Q: The target is a site-specific integrase from Bacillus: MENISAPKVRKKEMKYYEAEEAQKCIQELYAREPIHWRLYFLAAMIGGLRRGEAIALEWDKDVDFEEGGFHVTRNIPKTVNDEAHIKEIKTIGSTRFVAMPDWYMDELKEYQMIWKREKFRLGDAWEGGDKQYVFHGGTGKPFYYTTPTYRWSKFAKKIDLKYIRLHDLRHTMVTLLIEEGAHFSTI

The starting minibinder is: DEREKEREEEIINIKAQLHLVEIFQFFLEERLKRSGGKGAEEIKKMLKKLEKEKEKLKKKLKKAKAQ

In silico complex, binder last:
Amino acid sequence: MENISAPKVRKKEMKYYEAEEAQKCIQELYAREPIHWRLYFLAAMIGGLRRGEAIALEWDKDVDFEEGGFHVTRNIPKTVNDEAHIKEIKTIGSTRFVAMPDWYMDELKEYQMIWKREKFRLGDAWEGGDKQYVFHGGTGKPFYYTTPTYRWSKFAKKIDLKYIRLHDLRHTMVTLLIEEGAHFSTI
Amino acid sequence: DEREKEREEEIINIKAQLHLVEIFQFFLEERLKRSGGKGAEEIKKMLKKLEKEKEKLKKKLKKAKAQ
Repeated sequence: MENISAPKVRKKEMKYYEAEEAQKCIQELYAREPIHWRLYFLAAMIGGLRRGEAIALEWDKDVDFEEGGFHVTRNIPKTVNDEAHIKEIKTIGSTRFVAMPDWYMDELKEYQMIWKREKFRLGDAWEGGDKQYVFHGGTGKPFYYTTPTYRWSKFAKKIDLKYIRLHDLRHTMVTLLIEEGAHFSTI
Repeated sequence: DEREKEREEEIINIKAQLHLVEIFQFFLEERLKRSGGKGAEEIKKMLKKLEKEKEKLKKKLKKAKAQ
């Protein structure tokens, strides 16, 4: 259009946590967040999952304890009238297996036990039906699509670190491995 | 109890350091699968250093929990 396209430099810069900042973030997740939010944000940081991809994870379909990771096949990009808008990931290069560290999968299994006890405790109050959403809002329905962004914003502002968006968090480990690979030659 | 709070914070700090080391080991092991020659040797050296650091942190964690 005729207008000046001012913020091009901003598009090229990706914010991410440096190694010490990532350590502090992990420390604060253990200190401040309940296990399900900690595991959600660590899936983004370590596994590079997008917000909607993590929201869409189901125990019986997507969590692979034998291979140690997630099968990322679906996305919930929005919620309409309290109903998740599930989209299949149709591009072959976009569906993928995301391997996760053993300690993450161990903690995820611990959370699964908590998840099962909570579903049993709720009985008829459970609103998830036969769906097994890993991350849910308390009654088995997946998070409203913007909830993780608001939760992250509150958390990130509390923890004396530079602010990065939830979207930016998913780039942290890939970027760290590229830059720290050269740095680790001196360890 | 202020002493107990400091001990809990120390334990969490050590766990976070361990987790970060284990994340780097995890990704370096993945890269090693696709590497050969001198690239693979450099990755193996890095993995050995990370393993030594991990063992130091495990001992530190055990000591902190015992107090």

Every structure and binding outcome here is computed rather than measured.

What does F24Y+F26D do? Binder Phe24 rests on target Leu176, Glu180 and Phe184, and binder Phe26 on target Ala99, Met100 and Pro101.

A: Computed binding goes down sharply, and no reliable pose emerges, so the starting design remains the parent. A charged aspartate probably suits the nonpolar patch around target Pro101 poorly, though the tyrosine may contribute.

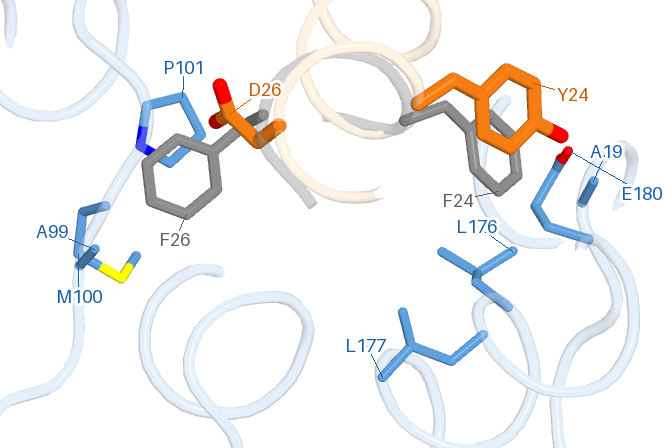
F24Y+F26D near target Leu176, Glu180 and Pro101, with old side chains gray, new ones orange and target residues blue. Each close-up shows one of several predicted models, with close polar atoms joined by dashes; the text counts only contacts that most of the models share.

Q: And N13T+K49Y? Binder Asn13 touches target Gln27, while binder Lys49 grazes target Ser185.

A: Predicted affinity is essentially unchanged, and the parent stays. Threonine keeps the contact with target Gln27 and tyrosine finds no steady partner, so the interface changes little.

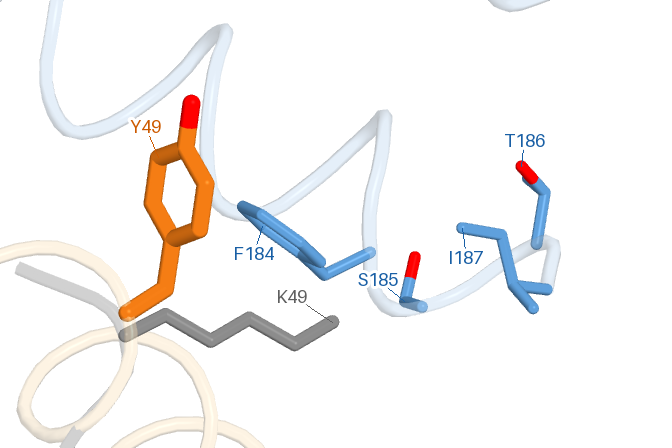
K49Y beside target Phe184 and Ser185.

Q: What about F26Y+K49W, changing the ring on target Ala99, Met100 and Pro101 and the lysine near target Ser185?

A: It is far inferior by the score and is dropped. The binder has no dependable placement. The added hydroxyl or the bulky tryptophan could be responsible.

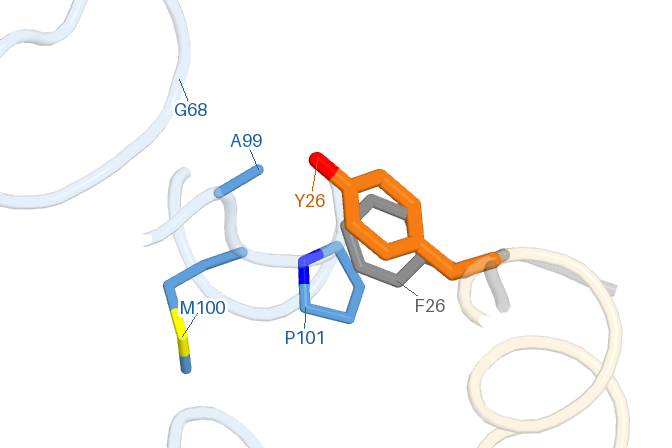
F26Y beside target Ala99, Met100 and Pro101.

Q: N13Y+F24H replaces the asparagine on target Gln27 and the ring on target Leu176, Glu180 and Phe184. What follows?

A: Predicted affinity decreases, and neither mutation is kept. The pose is uncertain, so contacts cannot explain the loss.

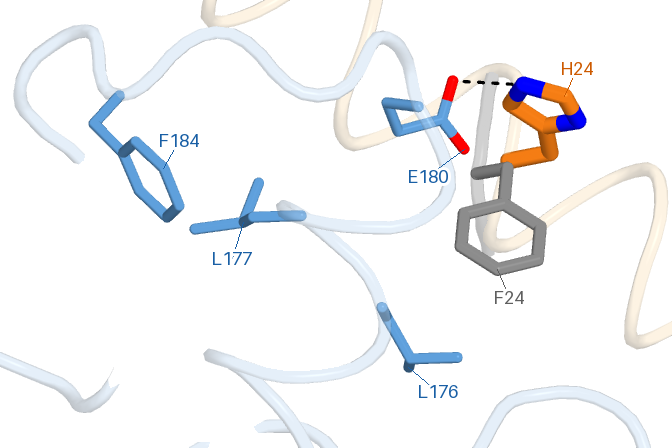
F24H near target Leu176, Glu180 and Phe184.

Q: How does H19Q+L20R fare? Binder His19 hydrogen-bonds to target Tyr30 and lies against Trp103, and binder Leu20 meets target Gln23.

A: Computed binding goes down steeply, so the parent stands. No clear pose is found. Losing the histidine ring or crowding a long, charged arginine into the interface may disturb the fit.

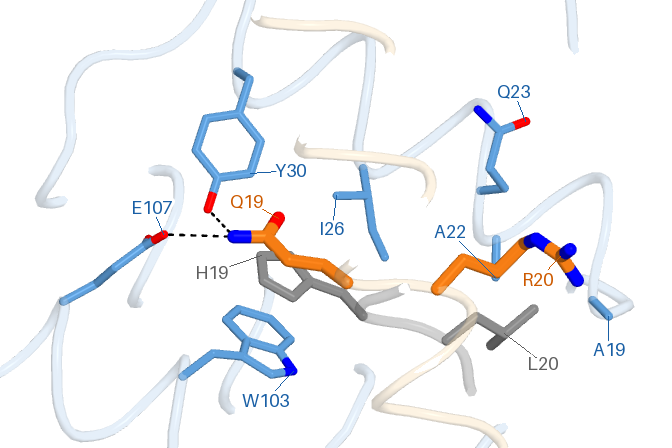
H19Q+L20R with target Gln23, Tyr30 and Trp103.

Q: And A16I+L50H? Binder Ala16 sits against target Ile26 and Gln27, and Leu50, on the binder's second helix, against target Phe184.

A: This step is far inferior by the score and is discarded. The binder's placement is unresolved. Isoleucine may need more room than alanine leaves, although the histidine's effect cannot be separated.

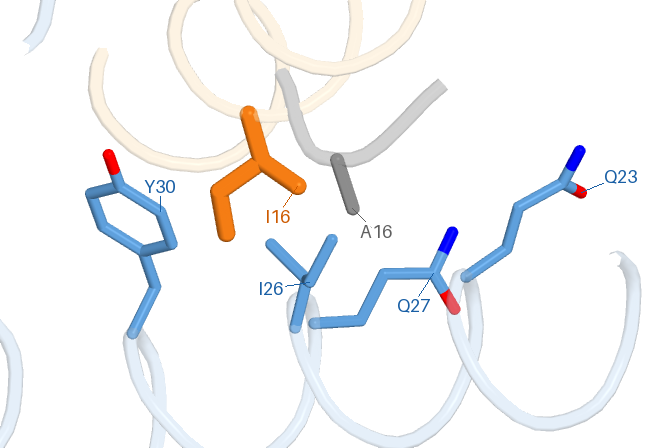
A16I beside target Ile26 and Gln27.

Q: What happens with N13F+H19R, replacing the asparagine on target Gln27 and the histidine on target Tyr30 and Trp103?

A: Predicted affinity increases greatly, and this becomes the parent. Binder Phe13 lies on target Gln27. Binder Arg19 keeps the histidine's contacts, hydrogen bond included, while reaching target Ile26 and forming a salt bridge with target Glu107. Binder Leu20 also picks up target Ala19. Arginine's length and charge are a plausible cause, but phenylalanine may share the credit.

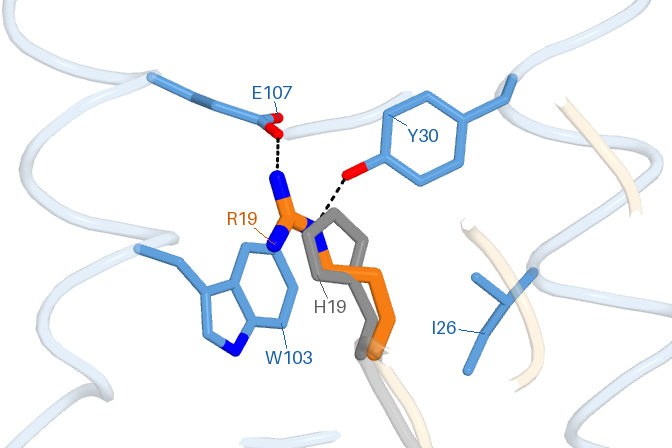
H19R among target Ile26, Tyr30, Trp103 and Glu107.

Q: R19K+F24Y changes that arginine and binder Phe24, now on target Leu176 and Glu180. What is the result?

A: Computed binding goes down a long way, and the parent is retained. Lysine keeps the salt bridge but loses target Tyr30, while tyrosine keeps the old ring's partners. Binder Ile12 and Lys15 also lose target Ala31 and Tyr30, respectively. Positive charge alone may not be enough at position 19.

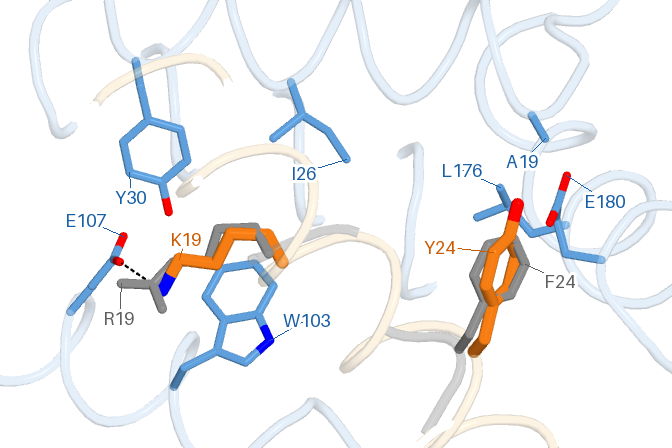
R19K+F24Y with target Tyr30, Glu107, Leu176 and Glu180.

Q: What of L20I+I23V? Binder Leu20 touches target Ala19 and Gln23, and binder Ile23 nestles against target Ile46, Trp103 and Met173.

A: The pair is far inferior by the score and is set aside. The new isoleucine loses target Ala19, which binder Phe24 now touches. Valine keeps the same partners but, being shorter, probably fills the space less well.

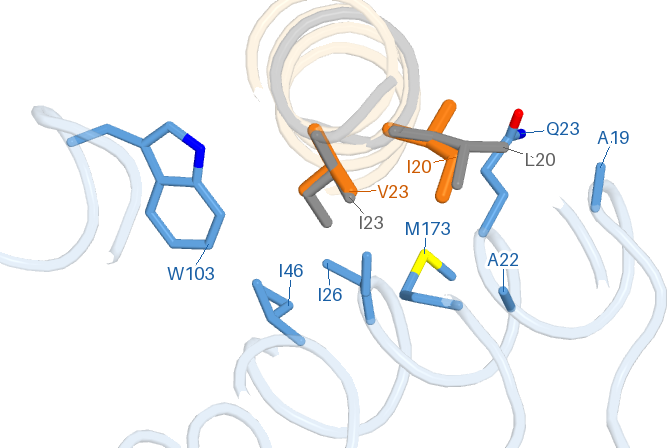
L20I+I23V near target Ala19, Gln23, Ile46, Trp103 and Met173.

Q: And K5R+E22Q? Binder Lys5 has no lasting target contact, and binder Glu22 leans on target Trp103.

A: Computed binding goes up, and both mutations join the parent. The arginine stays free of the target, glutamine still meets target Trp103, and binder Ile12 gains target Tyr30. A neutral amide may suit the tryptophan's surroundings better than a carboxylate, though neither mutation is tested alone.

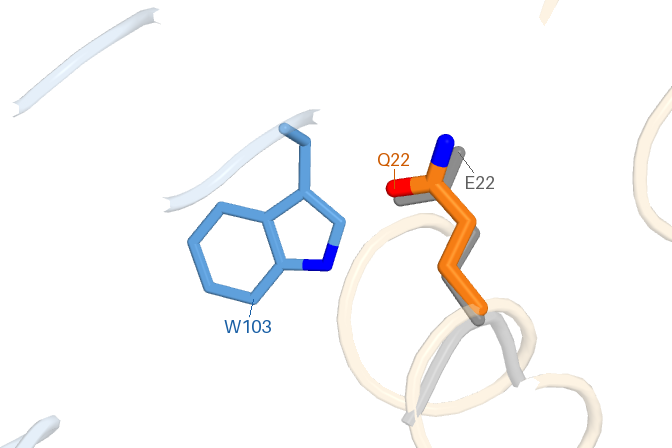
E22Q beside target Trp103.

Q: How about F24K+R31Q? In this parent, binder Phe24 touches target Leu176 and binder Arg31 brushes target Leu177.

A: Predicted affinity holds about level, so the parent stays. Lysine forms a salt bridge with target Glu180, which binder Met46 also touches, and glutamine hydrogen-bonds to the backbone of target His183. These gains may offset the lost ring.

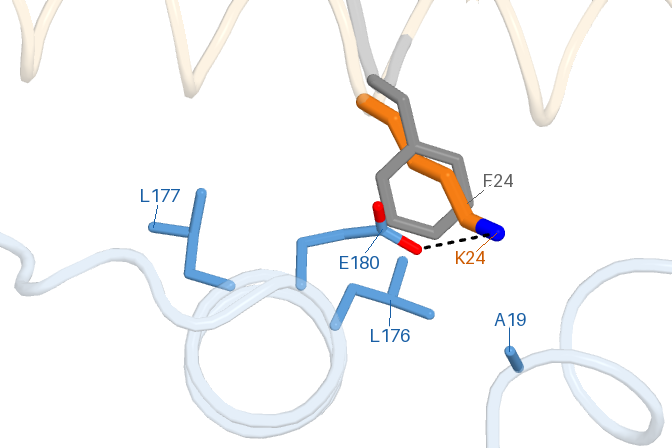
F24K near target Leu176 and Glu180.

Q: F24H+K38L changes the same ring on target Leu176, plus binder Lys38, which has no steady partner. How does it compare?

A: Predicted affinity decreases sharply, and both are dropped. With no trustworthy pose the cause is unclear, although both steps with histidine at position 24 lose ground.

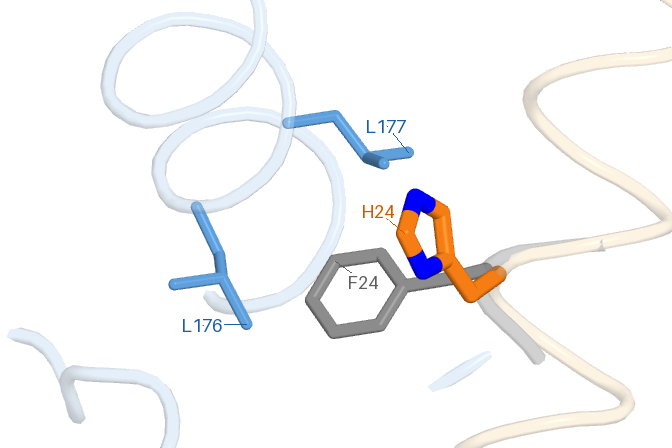
F24H, laid onto the parent's pose, beside target Leu176 and Leu177.

Q: What does Q25I+K54E do? Neither binder Gln25 nor Lys54 keeps contact with the target.

A: It is superior by the score and becomes the parent. Neither new residue holds a target contact, so the interface offers no explanation. An effect on the binder's own helices is possible.

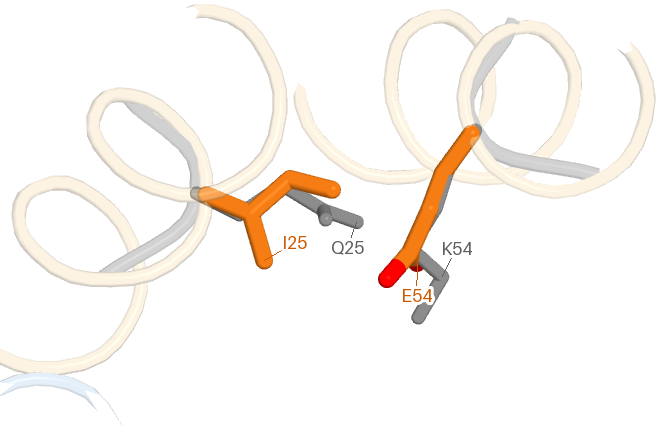
Q25I+K54E, with no target residue close enough to draw.

Q: And R19I+R31N? Binder Arg19 engages target Ile26, Tyr30, Trp103 and Glu107, while binder Arg31 now skims target Glu180 and Gly181.

A: Computed binding goes down heavily, leaving the parent in place. Isoleucine keeps the packing but loses the hydrogen bond and salt bridge, a likely cost even though binder Lys15 now pairs with target Glu107. The asparagine has no stable contact.

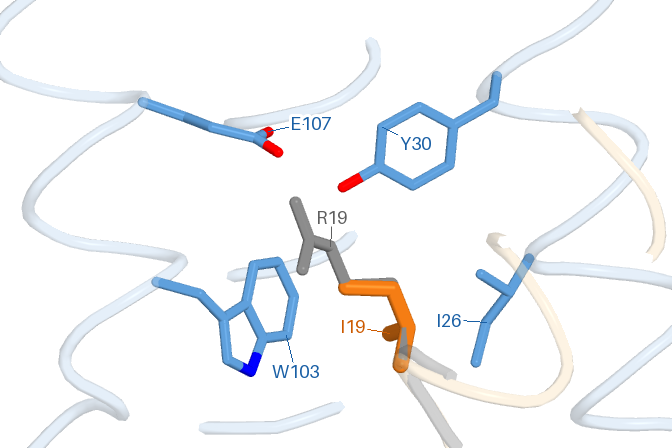
R19I among target Ile26, Tyr30, Trp103 and Glu107.

Q: What about A16G+F27W? Binder Ala16 lies on target Ile26 and Gln27, and binder Phe27 on target Ile46, Met173 and Leu177.

A: A large decrease in predicted affinity rules this step out. Glycine only grazes the target and tryptophan loses target Ile46, although binder Phe24 gains target Met173 and Phe184. Glycine may loosen the helix, and the larger ring may not seat as deeply.

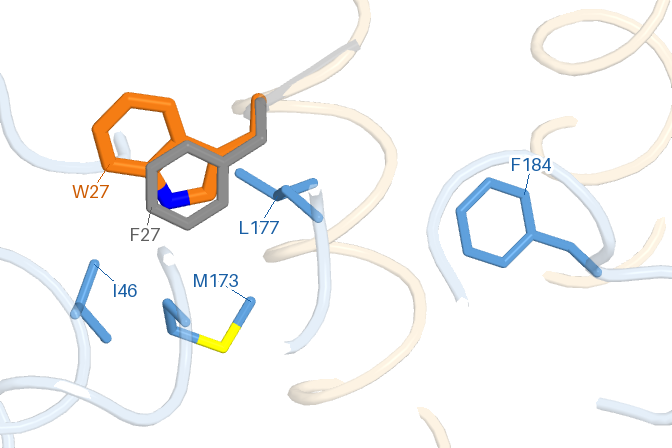
F27W near target Ile46, Met173 and Leu177.

Q: How does K15M+F26V turn out? Binder Lys15 rests on target Tyr30, and binder Phe26 covers target Ala99, Met100 and Pro101.

A: By the score it is far inferior, and it is not kept. Both new residues retain those partners, but contacts shift elsewhere: binder Ile12 loses target Ala31 and binder Arg19 loses target Ile26, while others form. Valine may cover the patch too thinly, letting the helix move.

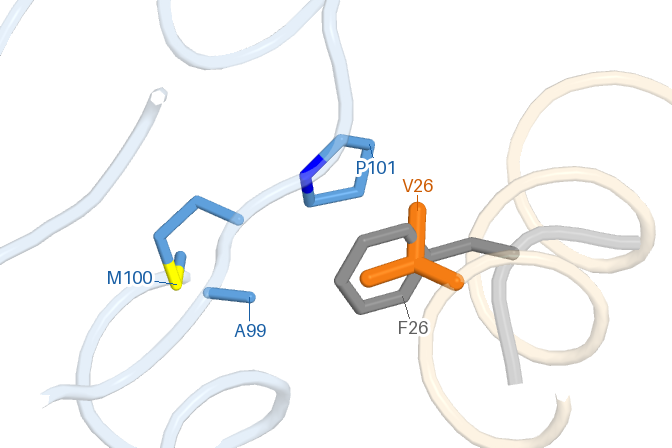
F26V beside target Ala99, Met100 and Pro101.

Q: And R19Q+R31E, replacing the arginine on target Ile26, Tyr30, Trp103 and Glu107 and the one skimming target Glu180 and Gly181?

A: Computed binding goes down markedly, so the parent stands. Glutamine keeps target Trp103 and the hydrogen bond to Tyr30 but loses Ile26 and Glu107, the latter pairing with binder Lys15 instead. The glutamate finds no steady partner. Arginine's combination of reach, charge and hydrogen bonding again seems to matter.

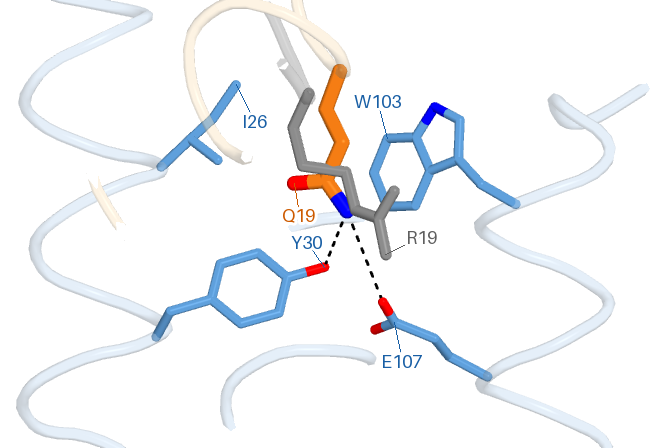
R19Q among target Ile26, Tyr30, Trp103 and Glu107.

Q: Which design is best overall?

A: The one carrying N13F+H19R, K5R+E22Q and Q25I+K54E. It is far superior to the start by the score, with a confidently predicted interface: DEREREREEEIIFIKAQLRLVQIFIFFLEERLKRSGGKGAEEIKKMLKKLEKEEEKLKKKLKKAKAQ

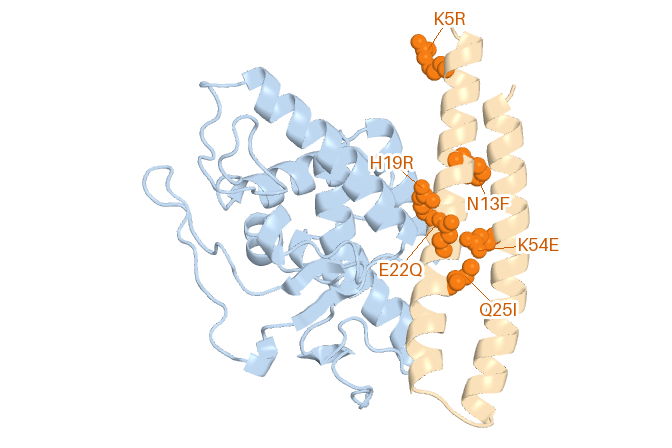
The whole complex, with the target pale blue, the binder pale orange and side chains that differ from the start as orange spheres.

Q: What does this target want from a binder?

A: The predictions favor an interface carried by the binder's first helix, though paired mutations leave individual roles inferred. They favor arginine at 19, spanning target Tyr30, Trp103 and Glu107, alongside nonpolar packing: leucine at 20 on target Ala19 and Gln23, isoleucine at 23 and phenylalanine at 27 on target Ile46 and Met173, and phenylalanine at 26 over target Ala99 to Pro101. Small alanine suits 16, while phenylalanine at 13 and neutral glutamine at 22 accompany gains.

Binder position 24 can take lysine, at least alongside R31Q, but tyrosine and histidine appear there only in losing steps. The predictions also argue against replacing binder Arg19, making 26 polar or smaller, shortening 23, enlarging 27 or resizing 16.